Mutating a nanobody against a Kutzneria monooxygenase

The target was an antibiotic biosynthesis monooxygenase from Kutzneria.

Target sequence: MIVVVAEILIHTGRQELFVAACRRNFEYVLKVPGCRSLRLVRGITDPACFRIVAEWENLESLTEGFFRSEEFARWREDVSDYYVDLPVVEWTVCVE

Starting nanobody, numbered sequentially along the chain: QVQLQESGGGLVQAGDSLRLSCTTSGSISDIDDIGWFRQAPGEEREFGASIVAGVIIVYADSVKGRFTISRDNAKNTVYLQMNSLKAEDTAVYYCAAVIRNRDNPGDDTTYWGQGTQVTVSS

Folding the sequences together gives this model.
């Protein structure tokens, strides 16, 4: 089990569009093999800063499965114009 | 076949900045992953920073906050801006590109540049 955290900064005026795009893609991404959970969270101190926090079975299901999938390509097309910069992603392991 | 050419290495003082460039022989948009690795004398090559799946940035913890990867698709170039350099950043820096095999996952091809030396004196 890995935890993936994507940090995403969204242009002013496009943040609600970004949230809507994520919501309509989440149900499809959750069906991708290896995806265990998916949440979108928004910064309290900096509301332009969002994070996608996801649990994946293993790194291979993310990098060899999801990143090659139509679900990823569709989500990317829906949201990429809203980014200030490319998302910065960390993959982590749970220490508990 | 992808050819990668690094440039921008050199000798600098601790605290200085340096920008590395990596120029690709083909369209950078045709490369799935592109990024930077480094190898200090007597050590194994370690990951630094990359652009993955054409749109996602990943940093190693050791460089996060100090190094910034970026690209210019029109120039087929990826950059590594290195700020607040430390003596421990001394290494040969390699550009690497991955082209994924859509028909056979796990049979991806990795291409390497020849490397550029970065030396940070304290």
């Amino acid at each position: 089990m890995i935890v993936v955290v994507a940090e995403i900064l969204i242009h002013t005026g496009r943040q609600e569009l970004f949230v809507a795009a994520c919501r309509r893609n989440f149900e499809y991404v959750l069906k991708v093999p290896g995806c265990r959970s998916l949440r979108l969270v928004r910064g309290i101190t900096d509301p332009a800063c969002f994070r996608i926090v996801a649990e994946w079975e293993n790194l291979e299901s993310l990098t060899e499965g999801f990143f090659r999938s139509e679900e990823f390509a569709r989500w990317r097309e829906d949201v990429s114009d809203y980014y200030v910069d490319l998302p910065v992603v960390e993959w982590t392991v749970c220490v508990e | 076949q992808v050819q990668l050419q690094e440039s921008g290495g050199g000798l600098v003082q601790a605290g200085d900045s340096l920008r590395l460039s990596c120029t690709t022989s083909g369209s950078i948009s045709d490369i799935d992953d592109i990024g930077w690795f480094r190898q200090a004398p007597g050590e194994e090559r370690e990951f630094g920073a990359s652009i993955v799946a054409g749109v996602i940035i990943v940093y190693a913890d050791s460089v996060k906050g100090r190094f910034t990867i970026s690209r210019d698709n029109a120039k087929n170039t990826v950059y590594l801006q290195m700020n607040s350099l430390k003596a421990e950043d001394t290494a040969v820096y390699y550009c690497a590109a991955v082209i994924r095999n859509r028909d056979n996952p796990g049979d991806d091809t990795t291409y390497w540049g020849q490397g550029t030396q970065v030396t940070v004196s304290s």

All structures and effects here were computed predictions, and none was confirmed by experiment.

The first mutant was Val58Leu in the binder's CDR2, where valine rested against target Trp91. Its predicted effect on binding was unfavorable, so the starting design remained the current lead. The complex could not be modelled reliably, which left the cause unclear.

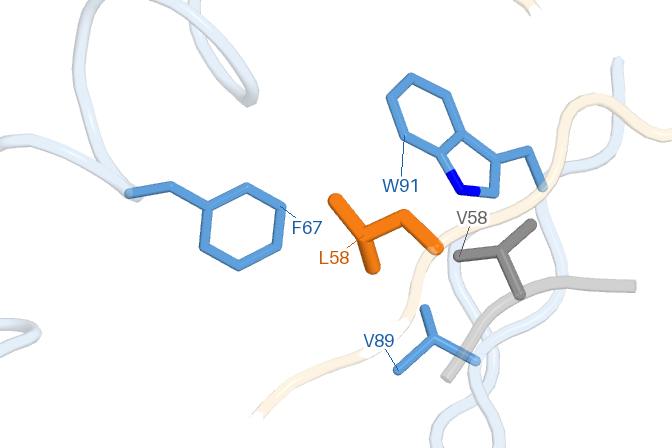
Val58Leu beside target Phe67, Val89 and Trp91, with the old side chain gray, the new one orange and target residues blue. In every panel, a dashed line is a polar contact in that particular model; the text goes by what most predictions agree on, which may be fewer bonds.

Ile51Val shortened a CDR2 residue that only grazed target Leu86. In this binder, the mutation reduced predicted binding and was dropped. No dependable binding mode emerged. So faint a contact hardly explained the loss, though isoleucine may have helped support the loop.

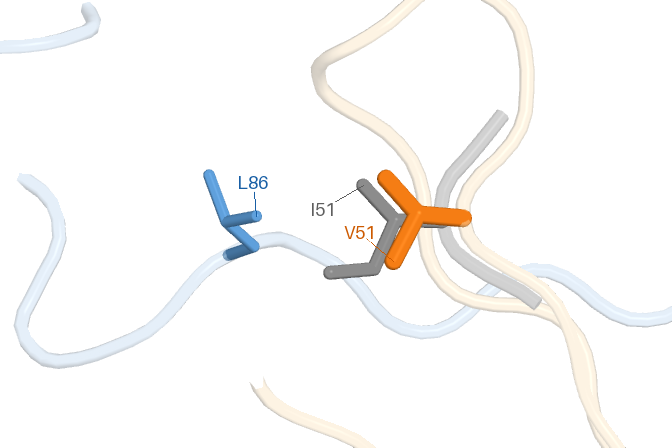
Ile51Val next to target Leu86.

Val58Phe put an aromatic ring in place of the valine touching target Trp91. If it was made, the binder was expected to bind worse, so valine stayed. The mutant's placement was uncertain, but the ring may have been too bulky for that spot.

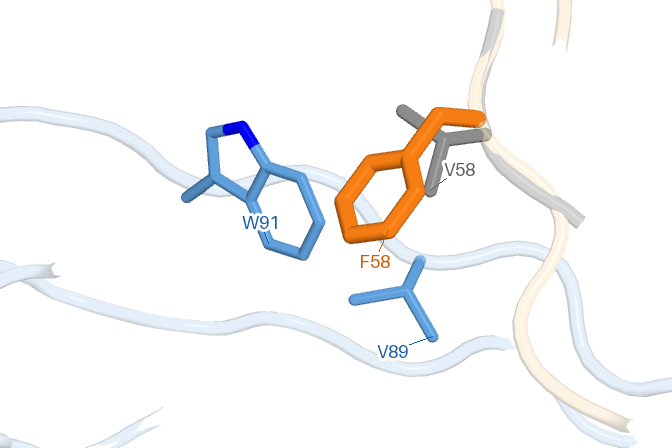
Val58Phe laid onto the earlier design's pose, with target Val89 and Trp91.

Ala53Ile changed a CDR2 alanine that touched target Phe67 and Phe72 and made a backbone hydrogen bond to target Arg76. With it, the modelled binder appeared to bind about as tightly, and it was not adopted. Isoleucine kept both ring contacts, but the hydrogen bond went, as did the contacts of binder Val52 with target Phe67 and binder Ile56 with target Phe72. Those losses may have cancelled any gain from a larger hydrophobic side chain.

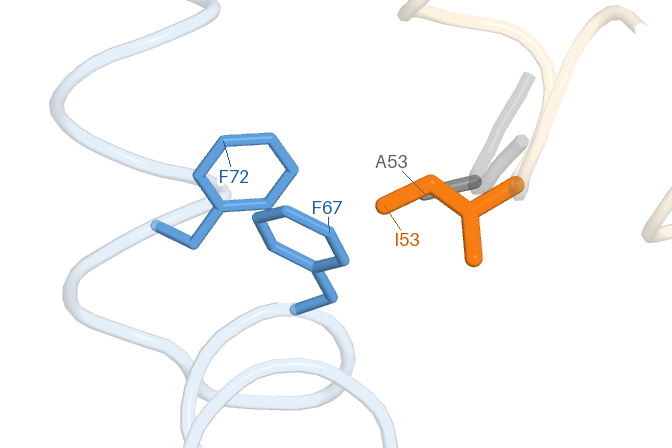
Ala53Ile beside target Phe67 and Phe72.

Val52Ile+Ala53Ile repeated that mutation and also enlarged the neighboring valine, which lay against target Phe67. The pair made predicted binding little different, leaving the current lead unchanged. Binder Ile53 again met both phenylalanines without the hydrogen bond, Ile52 found no consistent partner, and Ile56 lost target Phe72. Extra bulk here seemed to buy no useful packing.

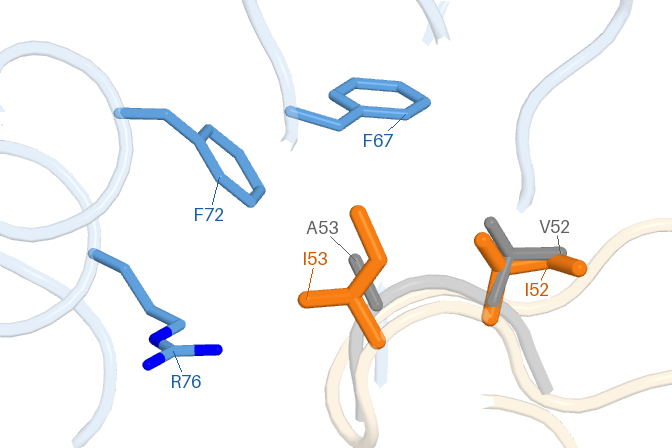
Val52Ile+Ala53Ile with target Phe67, Phe72 and Arg76.

Ile56Leu moved the branch point of a CDR2 side chain nestled among target Phe67, Phe72 and Val89. The computed effect was favorable, and this mutant became the current lead. Leucine kept those partners and added target Pro87, although binder Val52 lost target Phe67 and binder Val55 lost target Phe72. Branching farther from the backbone probably suited the shape of this hydrophobic patch.

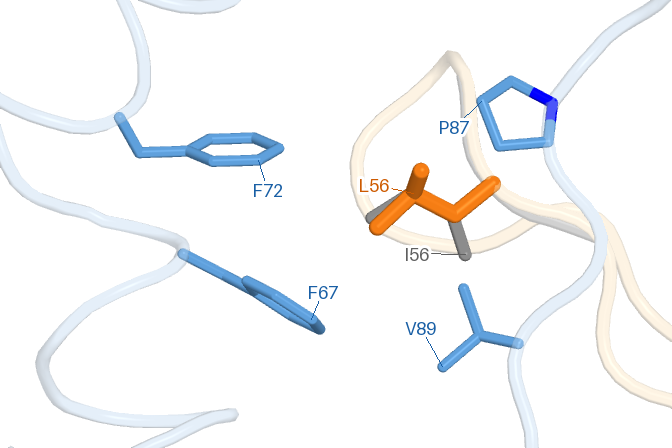
Ile56Leu among target Phe67, Phe72, Pro87 and Val89.

Val55Glu+Val58Leu replaced CDR2 valines that touched target Arg76 and Trp91, respectively. In this binder, the pair greatly boosted predicted binding, and both mutations were carried forward. Glu55 still lay along target Arg76 but added a salt bridge to it and a hydrogen bond to target Ser80, while Leu58 contacted target Val89 and Trp91. Binder Ala53 lost its backbone hydrogen bond, and Leu56 lost target Phe72. The charge pairing was a plausible source of the gain, since Val58Leu had hurt the starting design, but Val55Glu was not tested alone, so the credit could not be divided.

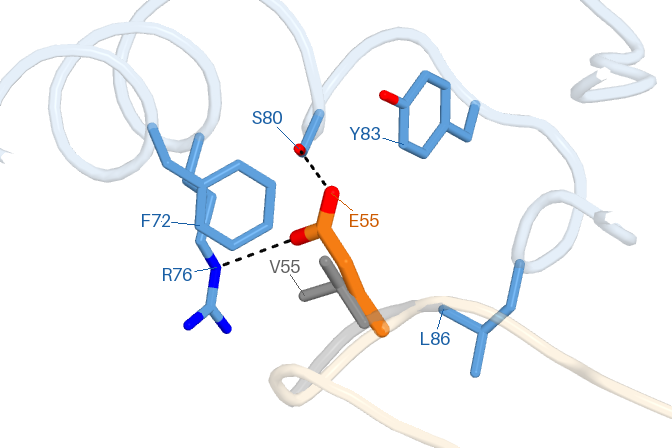
Val55Glu with target Phe72, Arg76, Ser80, Tyr83 and Leu86.

Leu56Tyr exchanged the leucine that sat against target Phe67, Pro87 and Val89. If tyrosine went in, the binder was predicted to bind worse, so leucine was retained. Tyrosine kept those contacts and reached target Phe72, and binder Val52 picked up target Trp91. The contacts therefore did not explain the loss; perhaps a rigid ring with a polar hydroxyl fitted the patch less comfortably.

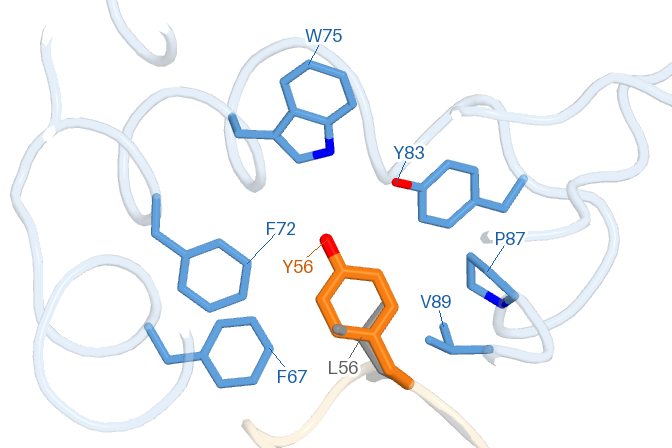
Leu56Tyr with target Phe67, Phe72, Trp75, Tyr83, Pro87 and Val89.

Ile57Trp altered a CDR2 residue whose side chain touched target Leu86 and Val88 and whose backbone hydrogen-bonded to that of target Pro87 and Val89. With tryptophan, the binder appeared in the prediction to bind far less tightly, and the mutant was discarded. It had no reliable docked position. The large indole may have obstructed the strand-like pairing of the backbones.

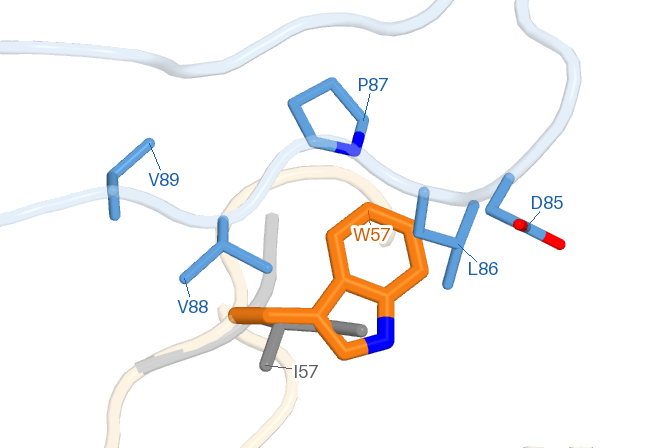
Ile57Trp laid onto the earlier design's pose, with target Asp85, Leu86, Pro87, Val88 and Val89.

Ile57Phe placed a smaller ring at the same site, where isoleucine met target Leu86 and Val88. It made predicted binding much weaker, and isoleucine stayed. Again the complex was poorly defined. Together, these mutants suggested that the site preferred a compact, beta-branched residue, a type well suited to an extended backbone.

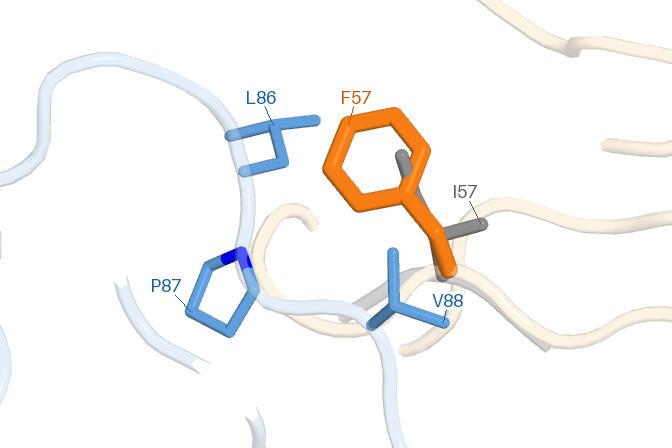
Ile57Phe laid onto the earlier design's pose, with target Leu86, Pro87 and Val88.

Glu55Ile put a hydrocarbon side chain where glutamate engaged target Arg76 and Ser80. The predicted effect was strongly unfavorable, so the current lead stood. No trustworthy arrangement was found, but isoleucine could supply neither the salt bridge nor the side-chain hydrogen bond. This single mutation supported the idea that the carboxylate mattered in this background.

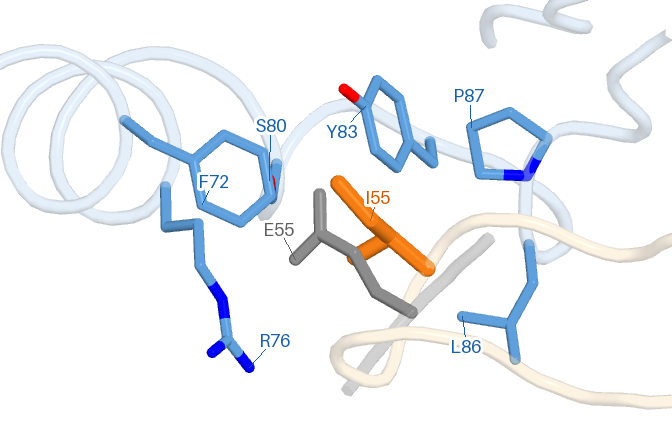
Glu55Ile laid onto the earlier design's pose, with target Phe72, Arg76, Ser80, Tyr83, Leu86 and Pro87.

Ala53Glu+Leu56Thr changed the alanine on target Phe67 and Phe72 and the leucine on target Phe67, Pro87 and Val89. In this binder, the pair sharply reduced computed binding and was rejected. The new contacts could not be established. Polar groups probably suited this oily surface poorly, though either mutation or both could have been responsible.

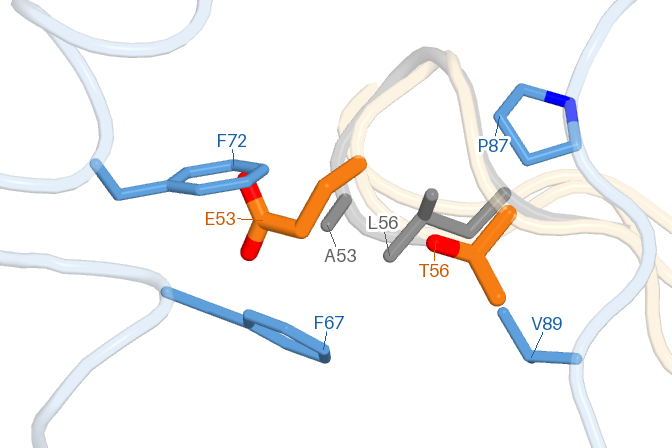
Ala53Glu+Leu56Thr laid onto the earlier design's pose, with target Phe67, Phe72, Pro87 and Val89.

Arg100Tyr replaced a CDR3 arginine that formed a salt bridge with target Glu64 and lay against the likewise positive target Arg68. If this mutation was made, the binder was expected to bind better, and the mutant became the current lead. Tyrosine gave up the salt bridge but still leaned on Arg68, and binder Asp108 no longer sat close to the negative target Glu64. Relief of both repulsions probably outweighed the lost ion pair.

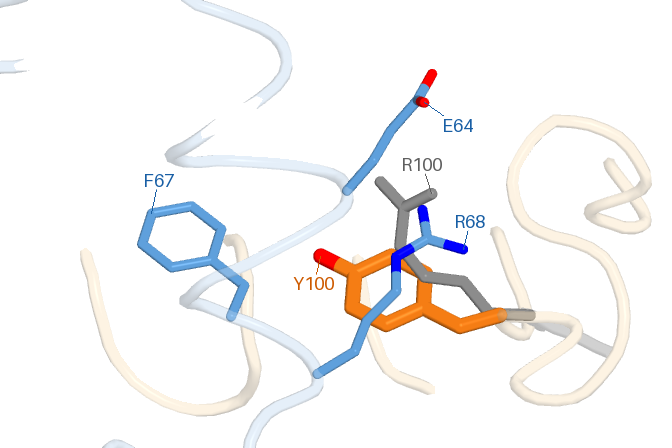
Arg100Tyr beside target Glu64, Phe67 and Arg68.

Val98Thr introduced a hydroxyl at a CDR3 position with no persistent target contact. With it, the modelled binder appeared to bind about as tightly, and valine was kept. Threonine did not engage the target either, so a similarly sized side chain presumably changed little.

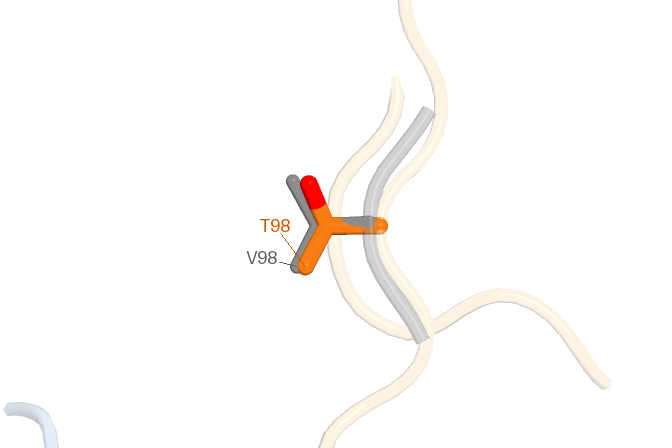
Val98Thr, with no target residue near enough to draw.

Glu55Phe+Asn101Asp changed the glutamate paired with target Arg76 and Ser80 and a CDR3 asparagine that brushed target Arg68. Together they made predicted binding far weaker, and neither was kept. The binding geometry was uncertain. Loss of the glutamate's polar contacts would have been consistent with Glu55Ile, but the part played by Asn101Asp was unknown.

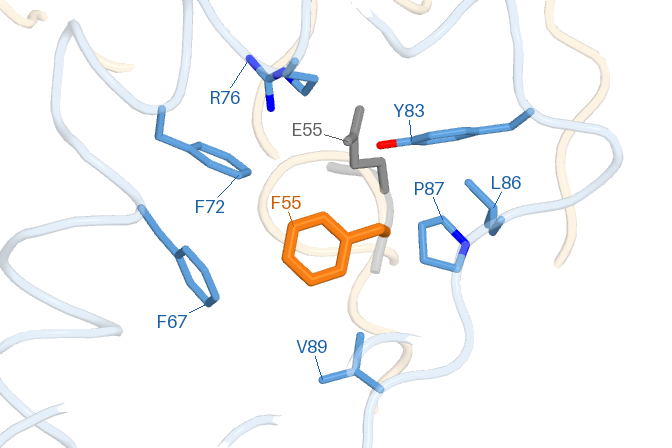
Glu55Phe with target Phe67, Phe72, Arg76, Tyr83, Leu86, Pro87 and Val89.

Leu56Ile restored the starting residue where leucine touched target Phe67, Pro87 and Val89. Its computed effect was very unfavorable, so leucine remained. Isoleucine held Phe67 and Val89 but lost Pro87, while binder Val52 gained target Phe67 and binder Glu55 gained target Phe72. Since tyrosine had reached Pro87 and still fared worse, leucine's overall fit probably mattered more than that contact alone.

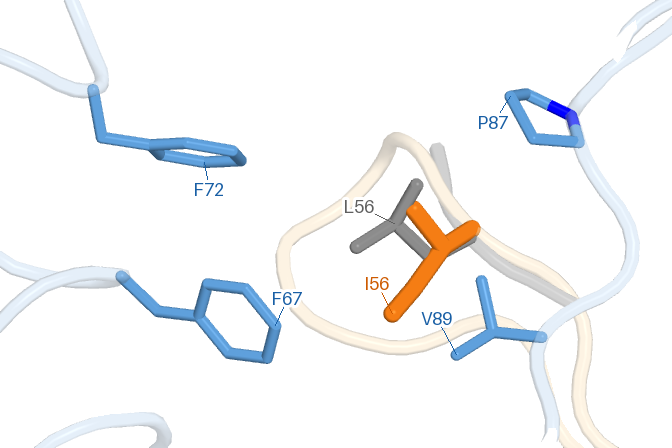
Leu56Ile among target Phe67, Phe72, Pro87 and Val89.

The best design overall was Val55Glu+Ile56Leu+Val58Leu+Arg100Tyr, which had a confidently modelled interface and was predicted to bind far better than the start.

Final sequence: QVQLQESGGGLVQAGDSLRLSCTTSGSISDIDDIGWFRQAPGEEREFGASIVAGELILYADSVKGRFTISRDNAKNTVYLQMNSLKAEDTAVYYCAAVIYNRDNPGDDTTYWGQGTQVTVSS

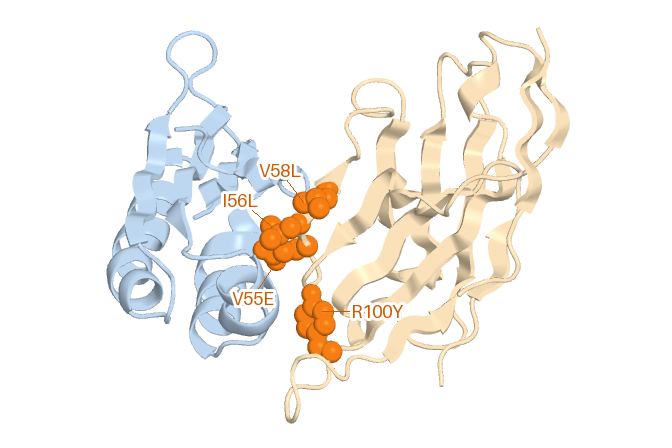
The whole final complex, with the target pale blue, the binder pale orange and side chains that differ from the start as orange spheres.

For this target, the predictions favored an interface carried mainly by the binder's CDR2. That meant glutamate at 55 facing target Arg76 and Ser80, leucine at 56 against target Phe67, Pro87 and Val89, and isoleucine at 57 over target Leu86 and Val88, where the backbones paired. Alanine sufficed at 53 beside target Phe67 and Phe72, and isoleucine was preferred to valine at 51. Position 58 took an aliphatic residue against target Trp91, with leucine succeeding only in a design that also had Glu55 and Leu56.

Outside CDR2, the predictions preferred neutral tyrosine to arginine at binder position 100, next to target Arg68. The best design also kept salt bridges from binder Asp108 to target Arg68 and binder Lys64 to target Glu90, though those residues were never varied. The changes to avoid were aromatic rings at binder positions 56 to 58, isoleucine at 56, a hydrophobic replacement for Glu55, and polar residues at 53 and 56 together.